The binder covers a largely hydrophobic surface of an ester cyclase, formed by a helix near the C terminus, the tail after it and two neighbouring loops. All structures and binding effects described here are computed, not measured.

Target: MNPEHNKAVVRRFYEALDANNADALAELVTADWENVDSALPPLRGPEGARALVASLKTAFPDYATTINLLVAEGDRVASYMTHTGTHTGPFSGLPATGKQATITASAIFTLRDGKISQNKVIFDAVGLFRQLGVIPA

Starting nanobody: EVQLQESGGGLVQAGGSLRLSCAASGSIKNFIYMGWYRQAPGKQREVVAVINEEGKPEYVDSVKGRFTISRDNAKNTVYLQMNSLKPEDTAVYYCNVITSGFSPKAEWGKGTLVTVSS

Predicted starting complex, target first:
């Protein structure tokens, strides 16, 4: 699988997420897809992808991604993004705050047969919670 | 699953003190903060004080010097010592824990009422 094709799949992942297109996101992931983050229950497969879209767009209907950098090597794509959104819906137990947030994140995507099989994500959670007023400024 | 239970609320005269406790049951792993929040009648819930896993406290300006947050790791309990209470401190006080990760999750207690009479 060539690097440019793998980068295109990752671009489509963010496009589907921003567009609130759960079906498009679900088509981009393998049946055994997982979001690897030790602090969360795993999101798995196409239904996990639908749940990701639903969760983010419920909390931040205007959720949007700017891709700052994509780097492909072998079956992996590294991405560095800026995400923006206004917190107008419930978010994992937090009532809406009405505040806008801008955060940066990085993810390593692993691809198999033109689909995403794994994400590893790191983002600025403390920065997010300060901007939402959940921790003191 | 974590369950949080607040206690220690009540009626107190202005200038008085109260100590709130929040006992956690279940497993708390990989959290960003534990903390205290309050909601006065007709207002949105607001942060009061938080404490991270290393024990570093942070406070909103309106309570600095009057309130102290602390944690007992062995008892899985967080405390809020409230001194020099004012009528504007009257609110339901909620305990909260926020876990880390891509989709952070907040777990809330049921709240304990603090009433400060003038």
């Amino acid at each position: 699988m060539n690097p440019e094709h793998n980068k295109a799949v990752v671009r489509r992942f963010y496009e589907a997420l921003d567009a609130n297109n759960a079906d498009a996101l679900a088509e981009l992931v393998t049946a055994d897809w997982e979001n690897v983050d030790s602090a969360l229950p795993p999101l798995r497969g196409p239904e996990g992808a639908r749940a990701l879209v639903a969760s983010l767009k419920t909390a931040f209907p205007d959720y949007a991604t700017t891709i700052n950098l994509l780097v492909a090597e072998g079956d992996r794509v590294a991405s560095y993004m800026t995400h923006t959104g206004t917190h107008t819906g419930p978010f994992s137990g937090l009532p809406a705050t009405g505040k806008q947030a801008t955060i940066t994140a990085s993810a390593i995507f692993t691809l198999r047969d033109g689909k995403i099989s794994q994400n590893k994500v790191i983002f600025d959670a403390v920065g997010l919670f300060r901007q939402l007023g959940v921790i003191p400024a | 699953e974590v369950q949080l239970q607040e206690s220690g609320g009540g009626l107190v005269q202005a200038g008085g003190s109260l100590r709130l406790s929040c006992a956690a049951s279940g497993s708390i792993k990989n959290f960003i903060y534990m903390g205290w929040y309050r909601q006065a009648p007709g207002k949105q819930r607001e942060v009061v004080a938080v404490i991270n896993e290393e024990g570093k406290p942070e406070y909103v300006d309106s309570v600095k010097g009057r309130f102290t947050i602390s944690r007992d790791n062995a008892k899985n309990t967080v405390y809020l010592q409230m001194n020099s209470l004012k009528p504007e401190d009257t609110a339901v006080y909620y305990c909260n824990v926020i876990t880390s990760g891509f989709s952070p999750k907040a777990e809330w207690g049921k709240g304990t009422l603090v009433t400060v009479s003038s």

Numbering is sequential along each chain, not by an antibody scheme. Mutated positions are always the binder's, and target residues are marked as such.

Initially, binder Y33, Y37, V47, V50 and V60 gather around the target's tail, V134 to P136, and binder E58 forms a salt bridge with target R130. CDR3 reaches target F129 on the helix and the loop around target S92. This design is the first running best.

## Design 1

Q: What follows from two CDR3 mutations, F to P at position 102 and A to I at position 106?

A: The pair is predicted to be harmless, but brings no gain and is not kept. P102 rests against target D37, which phenylalanine only grazes. I106 reaches target F129 and V134, giving up alanine's contact with target L94 and backbone hydrogen bond to target S92.

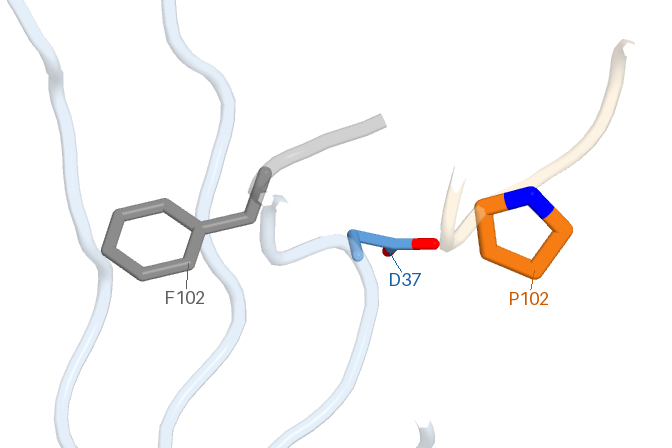
F to P at position 102 beside target D37, with the old side chain gray, the new one orange and target residues blue. Dashes in these pictures mark polar contacts in a single prediction; some don't hold up in repeat predictions, and the text doesn't count them.

## Design 2

Q: What does F to P at position 102 do alone?

A: It ranks lower and is dropped. The complex cannot be modelled reliably, so contacts offer no explanation. Comparison with design 1 suggests that I106 offsets a cost of proline there.

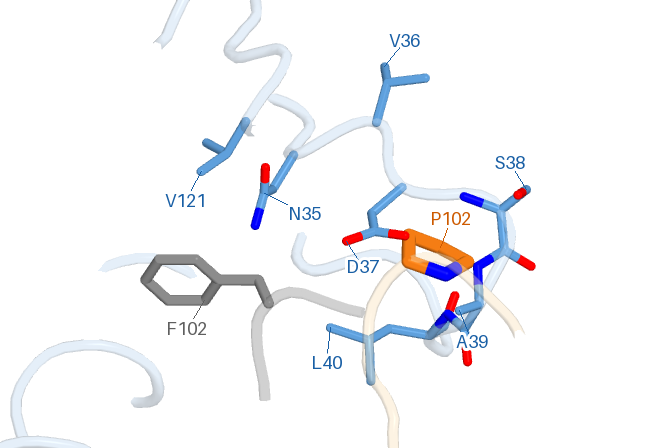
F to P at position 102, overlaid on the earlier pose near target N35 to L40 and V121.

## Design 3

Q: How does V to T at position 50, in CDR2, fare?

A: It is predicted to be harmful, so valine stays. V50 lies against target I135 and P136. Threonine has a similar shape, but its hydroxyl may suit these nonpolar neighbours poorly; the variant gives no trustworthy pose to confirm this.

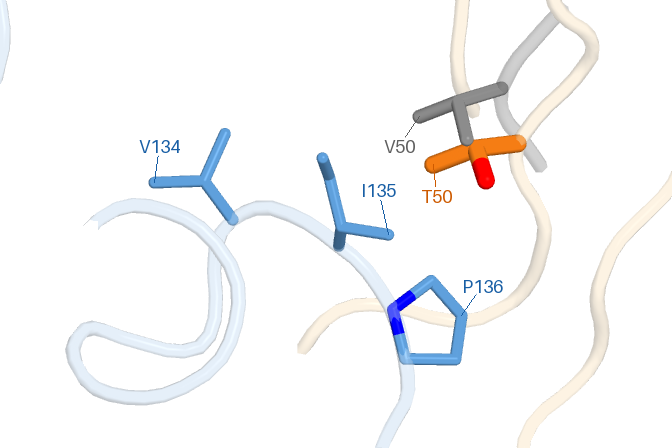
V to T at position 50, with target V134, I135 and P136.

## Design 4

Q: What about A to F at position 106?

A: This ranks higher and becomes the running best. F106 keeps the backbone bond to target S92 and the contact with target L94, and adds target F91, G93, F129 and V134. The ring probably fills a hydrophobic space between loop and helix that alanine leaves open.

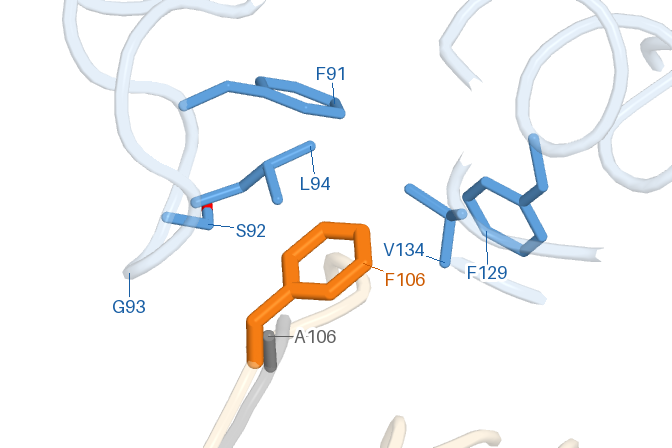
A to F at position 106, with target F91 to L94, F129 and V134.

## Design 5

Q: What happens with P to I at position 104, also in CDR3, and F to M at position 106?

A: The rank is about the same, and neither is kept. Proline touches target F129; isoleucine adds packing against target S38 and A39, and its backbone bonds to target S38 and S92. Methionine, however, loses target F91, G93 and F129. A gain and a loss may be cancelling.

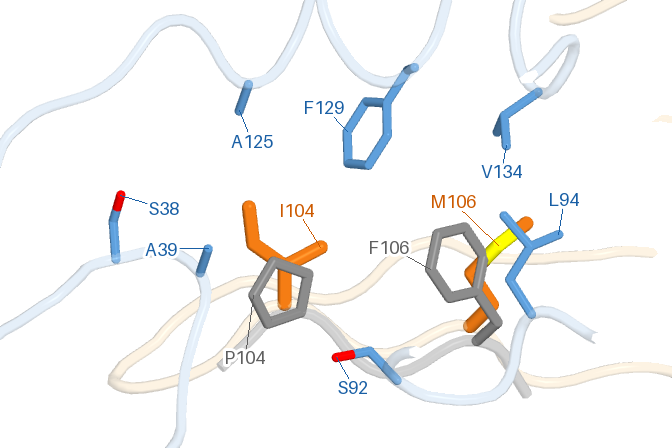
P to I at position 104 and F to M at position 106, with target residues including S38, A39, L94 and F129.

## Design 6

Q: With F106 present, how does F to P at position 102 rank?

A: It ranks about level and is not adopted. Here F102 touches target P42 and makes a backbone bond with target L40, whereas proline merely brushes target D37. The contacts do not explain why this costs so little.

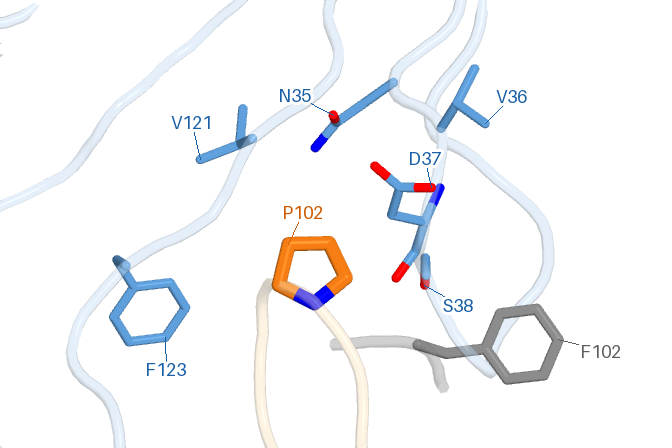
F to P at position 102, with target N35 to S38, V121 and F123.

## Design 7

Q: What does P to I at position 104 do on its own?

A: It is predicted to be helpful and joins the running best. I104 packs against target L40 as well as F129, and its backbone bonds to target S92. Binder I32 also gains contact with target F129. Unlike proline, isoleucine has a backbone NH and no constraining ring, which may help CDR3 settle between the target's loops.

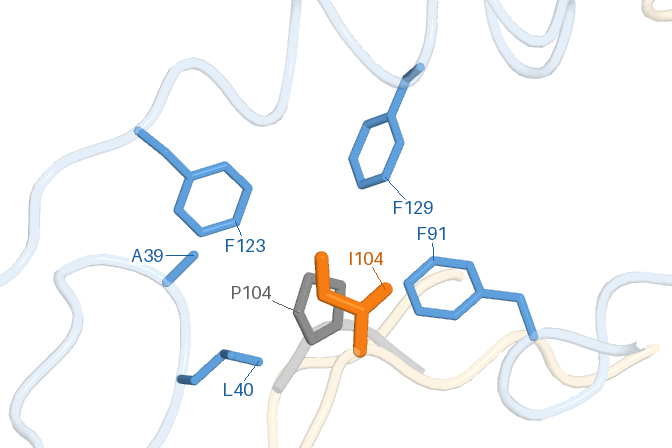
P to I at position 104, with target A39, L40, F91, F123 and F129.

## Design 8

Q: Within CDR3, what comes of I to F at position 98 with F to Y at position 106?

A: The design ranks lower and is set aside. Residue 98 moves from target F129 to V134, Y106 holds no stable contact, and binder Y33 and I104 also lose target F129. Crowding or a buried hydroxyl could be responsible, but the two mutations cannot be separated.

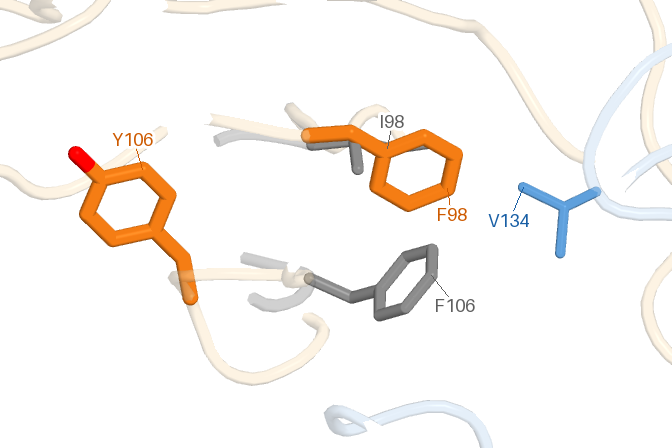
I to F at position 98 and F to Y at position 106, with target V134.

## Design 9

Q: How do S to T at position 100 and S to G at position 103, both in CDR3, fare?

A: Together they rank higher, and both enter the running best. Each new residue only skims the loop around target S38, and serine 103's hydrogen bond to target S92 disappears. The gains are nearby: F102 meets target P42, and I104 makes a backbone bond with target A39. Glycine's flexibility may permit this fit, though neither mutation is tested alone.

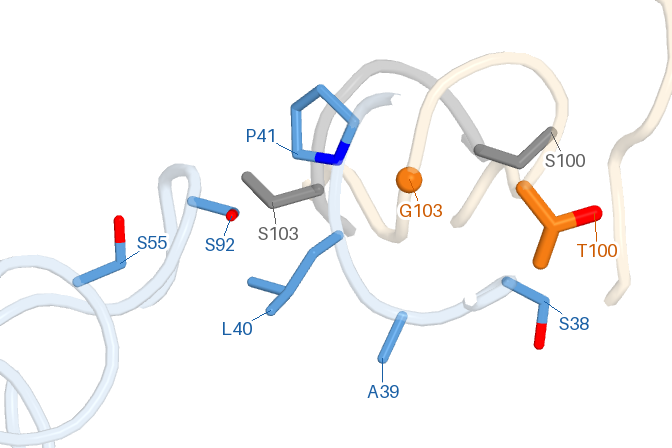
S to T at position 100 and S to G at position 103, with target S38 to P41, S55 and S92.

## Design 10

Q: What is the effect of F to V at position 106?

A: It ranks far lower, so F106 stays. Valine keeps the backbone bond but packs only against target F129, which binder Y33 now loses. It seems too short to span loop and helix.

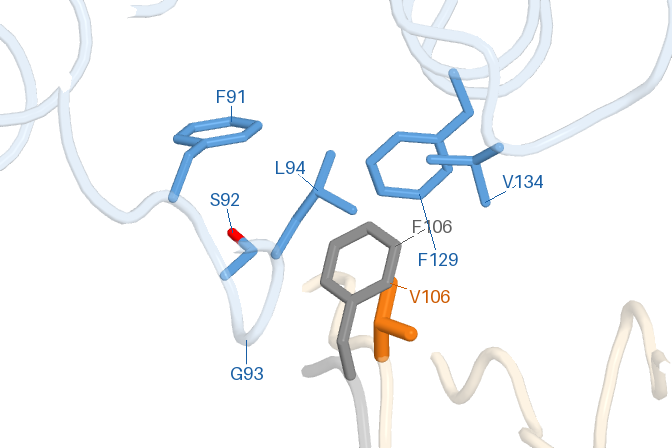
F to V at position 106, with target F91 to L94, F129 and V134.

## Design 11

Q: And F to M at position 106?

A: This is predicted to be very harmful and is discarded. Methionine retains target L94 and V134 but misses target F91, G93 and F129, and binder I32 and Y33 also leave target F129. A flexible hydrophobic chain apparently cannot replace the broad ring.

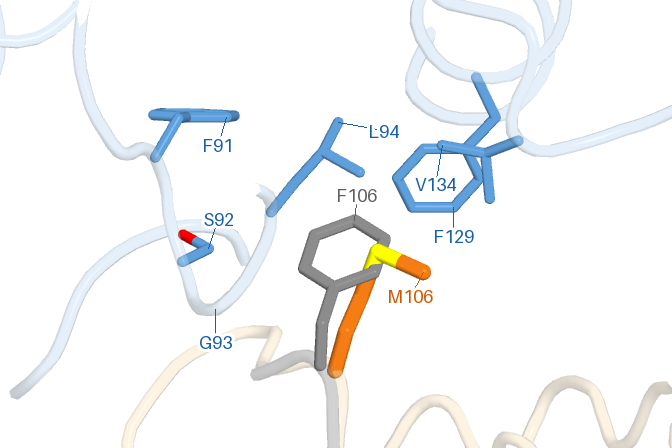
F to M at position 106, with target F91 to L94, F129 and V134.

## Design 12

Q: What about I to L at position 32, in CDR1, with E to G at position 53, in CDR2?

A: The rank hardly moves, and the running best stands. Leucine touches target F129 as its isomer does, and residue 53 has no lasting target contact in either form.

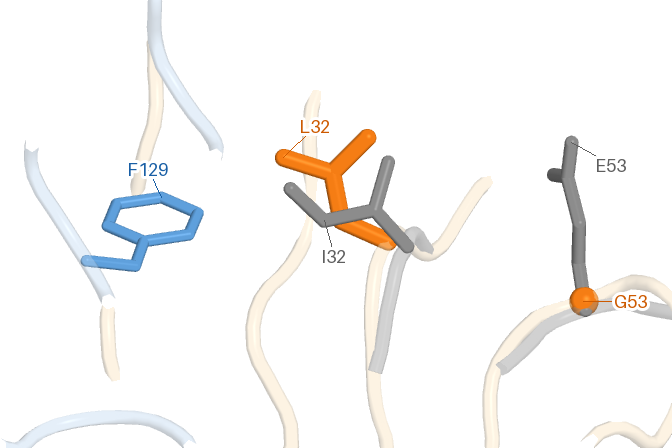
I to L at position 32 and E to G at position 53, with target F129.

## Design 13

Q: How does Y to D at position 59, in CDR2, combine with G to A at position 103?

A: The combination ranks lower and is dropped. Residue 59 scarcely reaches target P136 either way. A103 packs against target P41, but I104 loses its backbone bond with target A39. The added methyl may disturb the loop, although aspartate could also contribute.

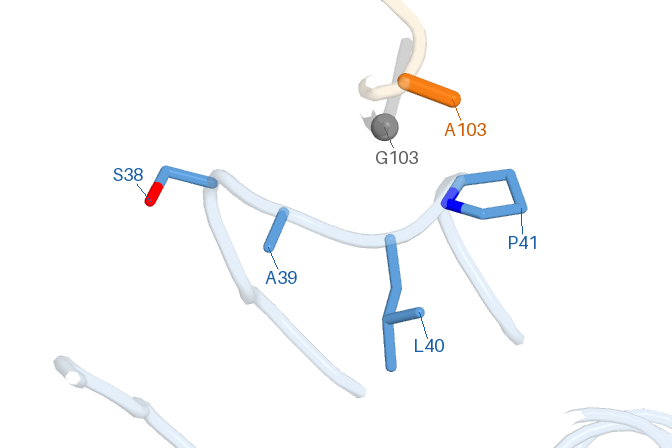
G to A at position 103, with target S38 to P41.

## Design 14

Q: What results from Y to F at position 59 and I to K at position 98?

A: The pair is predicted to be very harmful and is not kept. Residue 59 stays peripheral. K98 lies against target F129 and V134, while binder I32 and Y33 lose target F129. A charge in this hydrophobic cluster is the likelier cause, though it is not isolated.

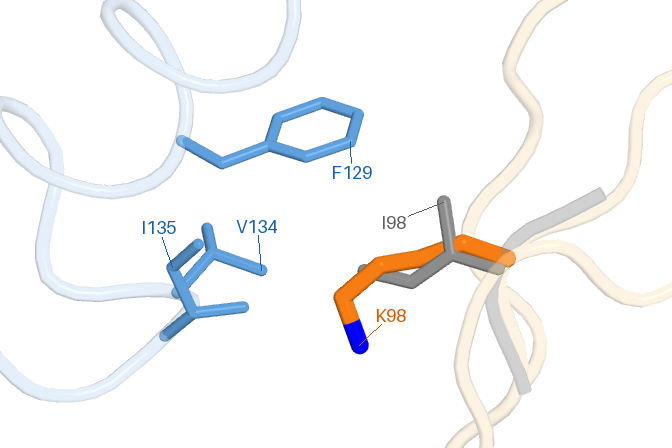
I to K at position 98, with target F129, V134 and I135.

## Design 15

Q: What do G to R at position 103 and I to D at position 104 do?

A: They rank far lower and are discarded. The pose shifts, and R103 finds no stable partner. D104 makes a backbone bond to target G93 in place of all isoleucine's contacts, and F106 loses target F91 and S92. Charged side chains probably suit this snug site poorly, but either mutation could be responsible.

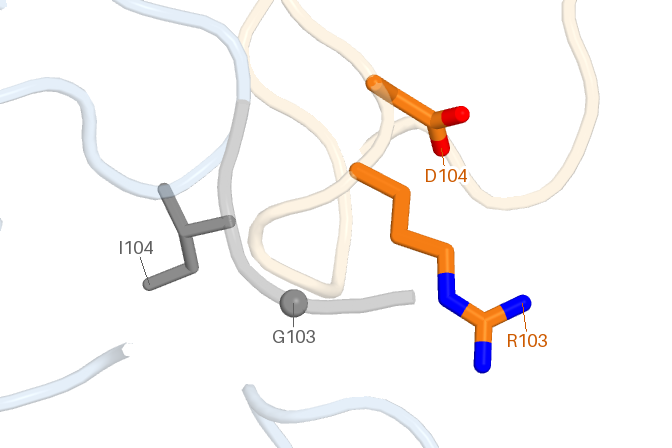
G to R at position 103 and I to D at position 104, with no target residue near enough to draw.

## Design 16

Q: How does G to I at position 101, in CDR3, rank?

A: It comes out about even and is not carried forward. Neither residue engages the target steadily. I104 gains target F123 while F102 loses target P42, perhaps a balanced trade.

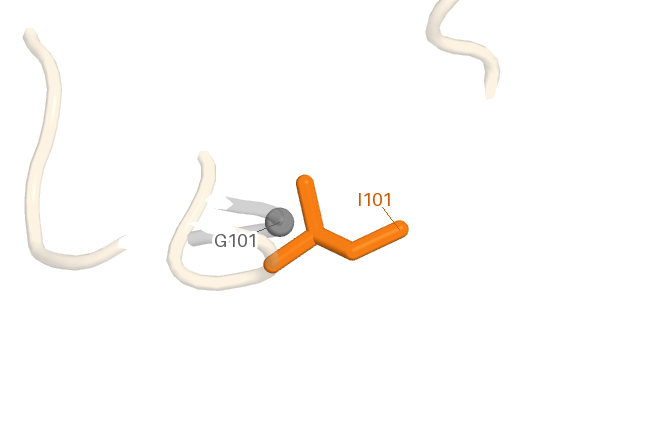
G to I at position 101, with no target residue near enough to draw.

## Design 17

Q: With T100, G103 and I104 present, what does F to P at position 102 do?

A: It is predicted to be harmless but no improvement, so F102 remains. Either ring rests against target P42, which may explain the tolerance. I104 also picks up target F123.

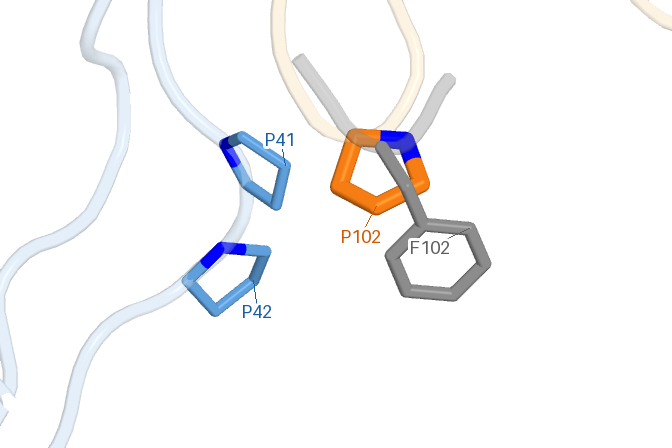
F to P at position 102, with target P41 and P42.

## The overall best

Design 9 is the overall best, ranking far higher than the start with a confidently predicted interface. It carries S to T at position 100, S to G at position 103, P to I at position 104 and A to F at position 106.

Final nanobody: EVQLQESGGGLVQAGGSLRLSCAASGSIKNFIYMGWYRQAPGKQREVVAVINEEGKPEYVDSVKGRFTISRDNAKNTVYLQMNSLKPEDTAVYYCNVITTGFGIKFEWGKGTLVTVSS

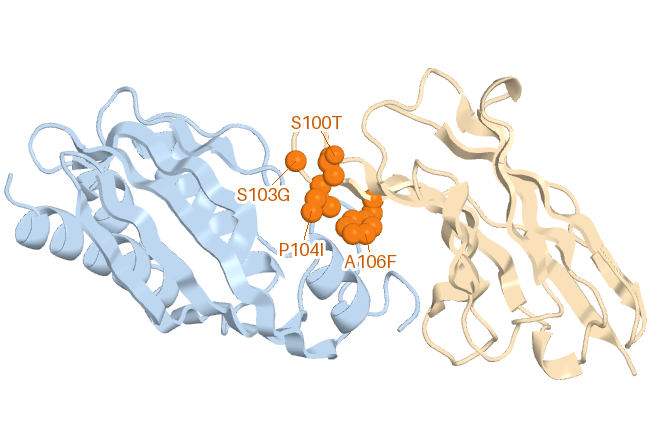
The final complex, with the target pale blue, the binder pale orange and the mutated side chains as orange spheres.

The predictions favor a hydrophobic cluster around target F129, built from binder I32, Y33, I98, I104 and F106. Phenylalanine is the best residue tried at position 106, bridging loop and helix. Position 104 favors isoleucine, which combines packing with backbone bonds to both target loops, and G103 with T100 appears to support that arrangement. Nonpolar V50 suits the target's tail, beside the salt bridge from binder E58.

Positions 32, 53 and 101 tolerate the substitutions tried, as does 102 once F106 is present. The predictions argue against alanine, valine or methionine at 106 and threonine at 50. On the weaker evidence of paired mutations, they also disfavor charge at 98, 103 or 104, alanine at 103, and phenylalanine at 98 with tyrosine at 106.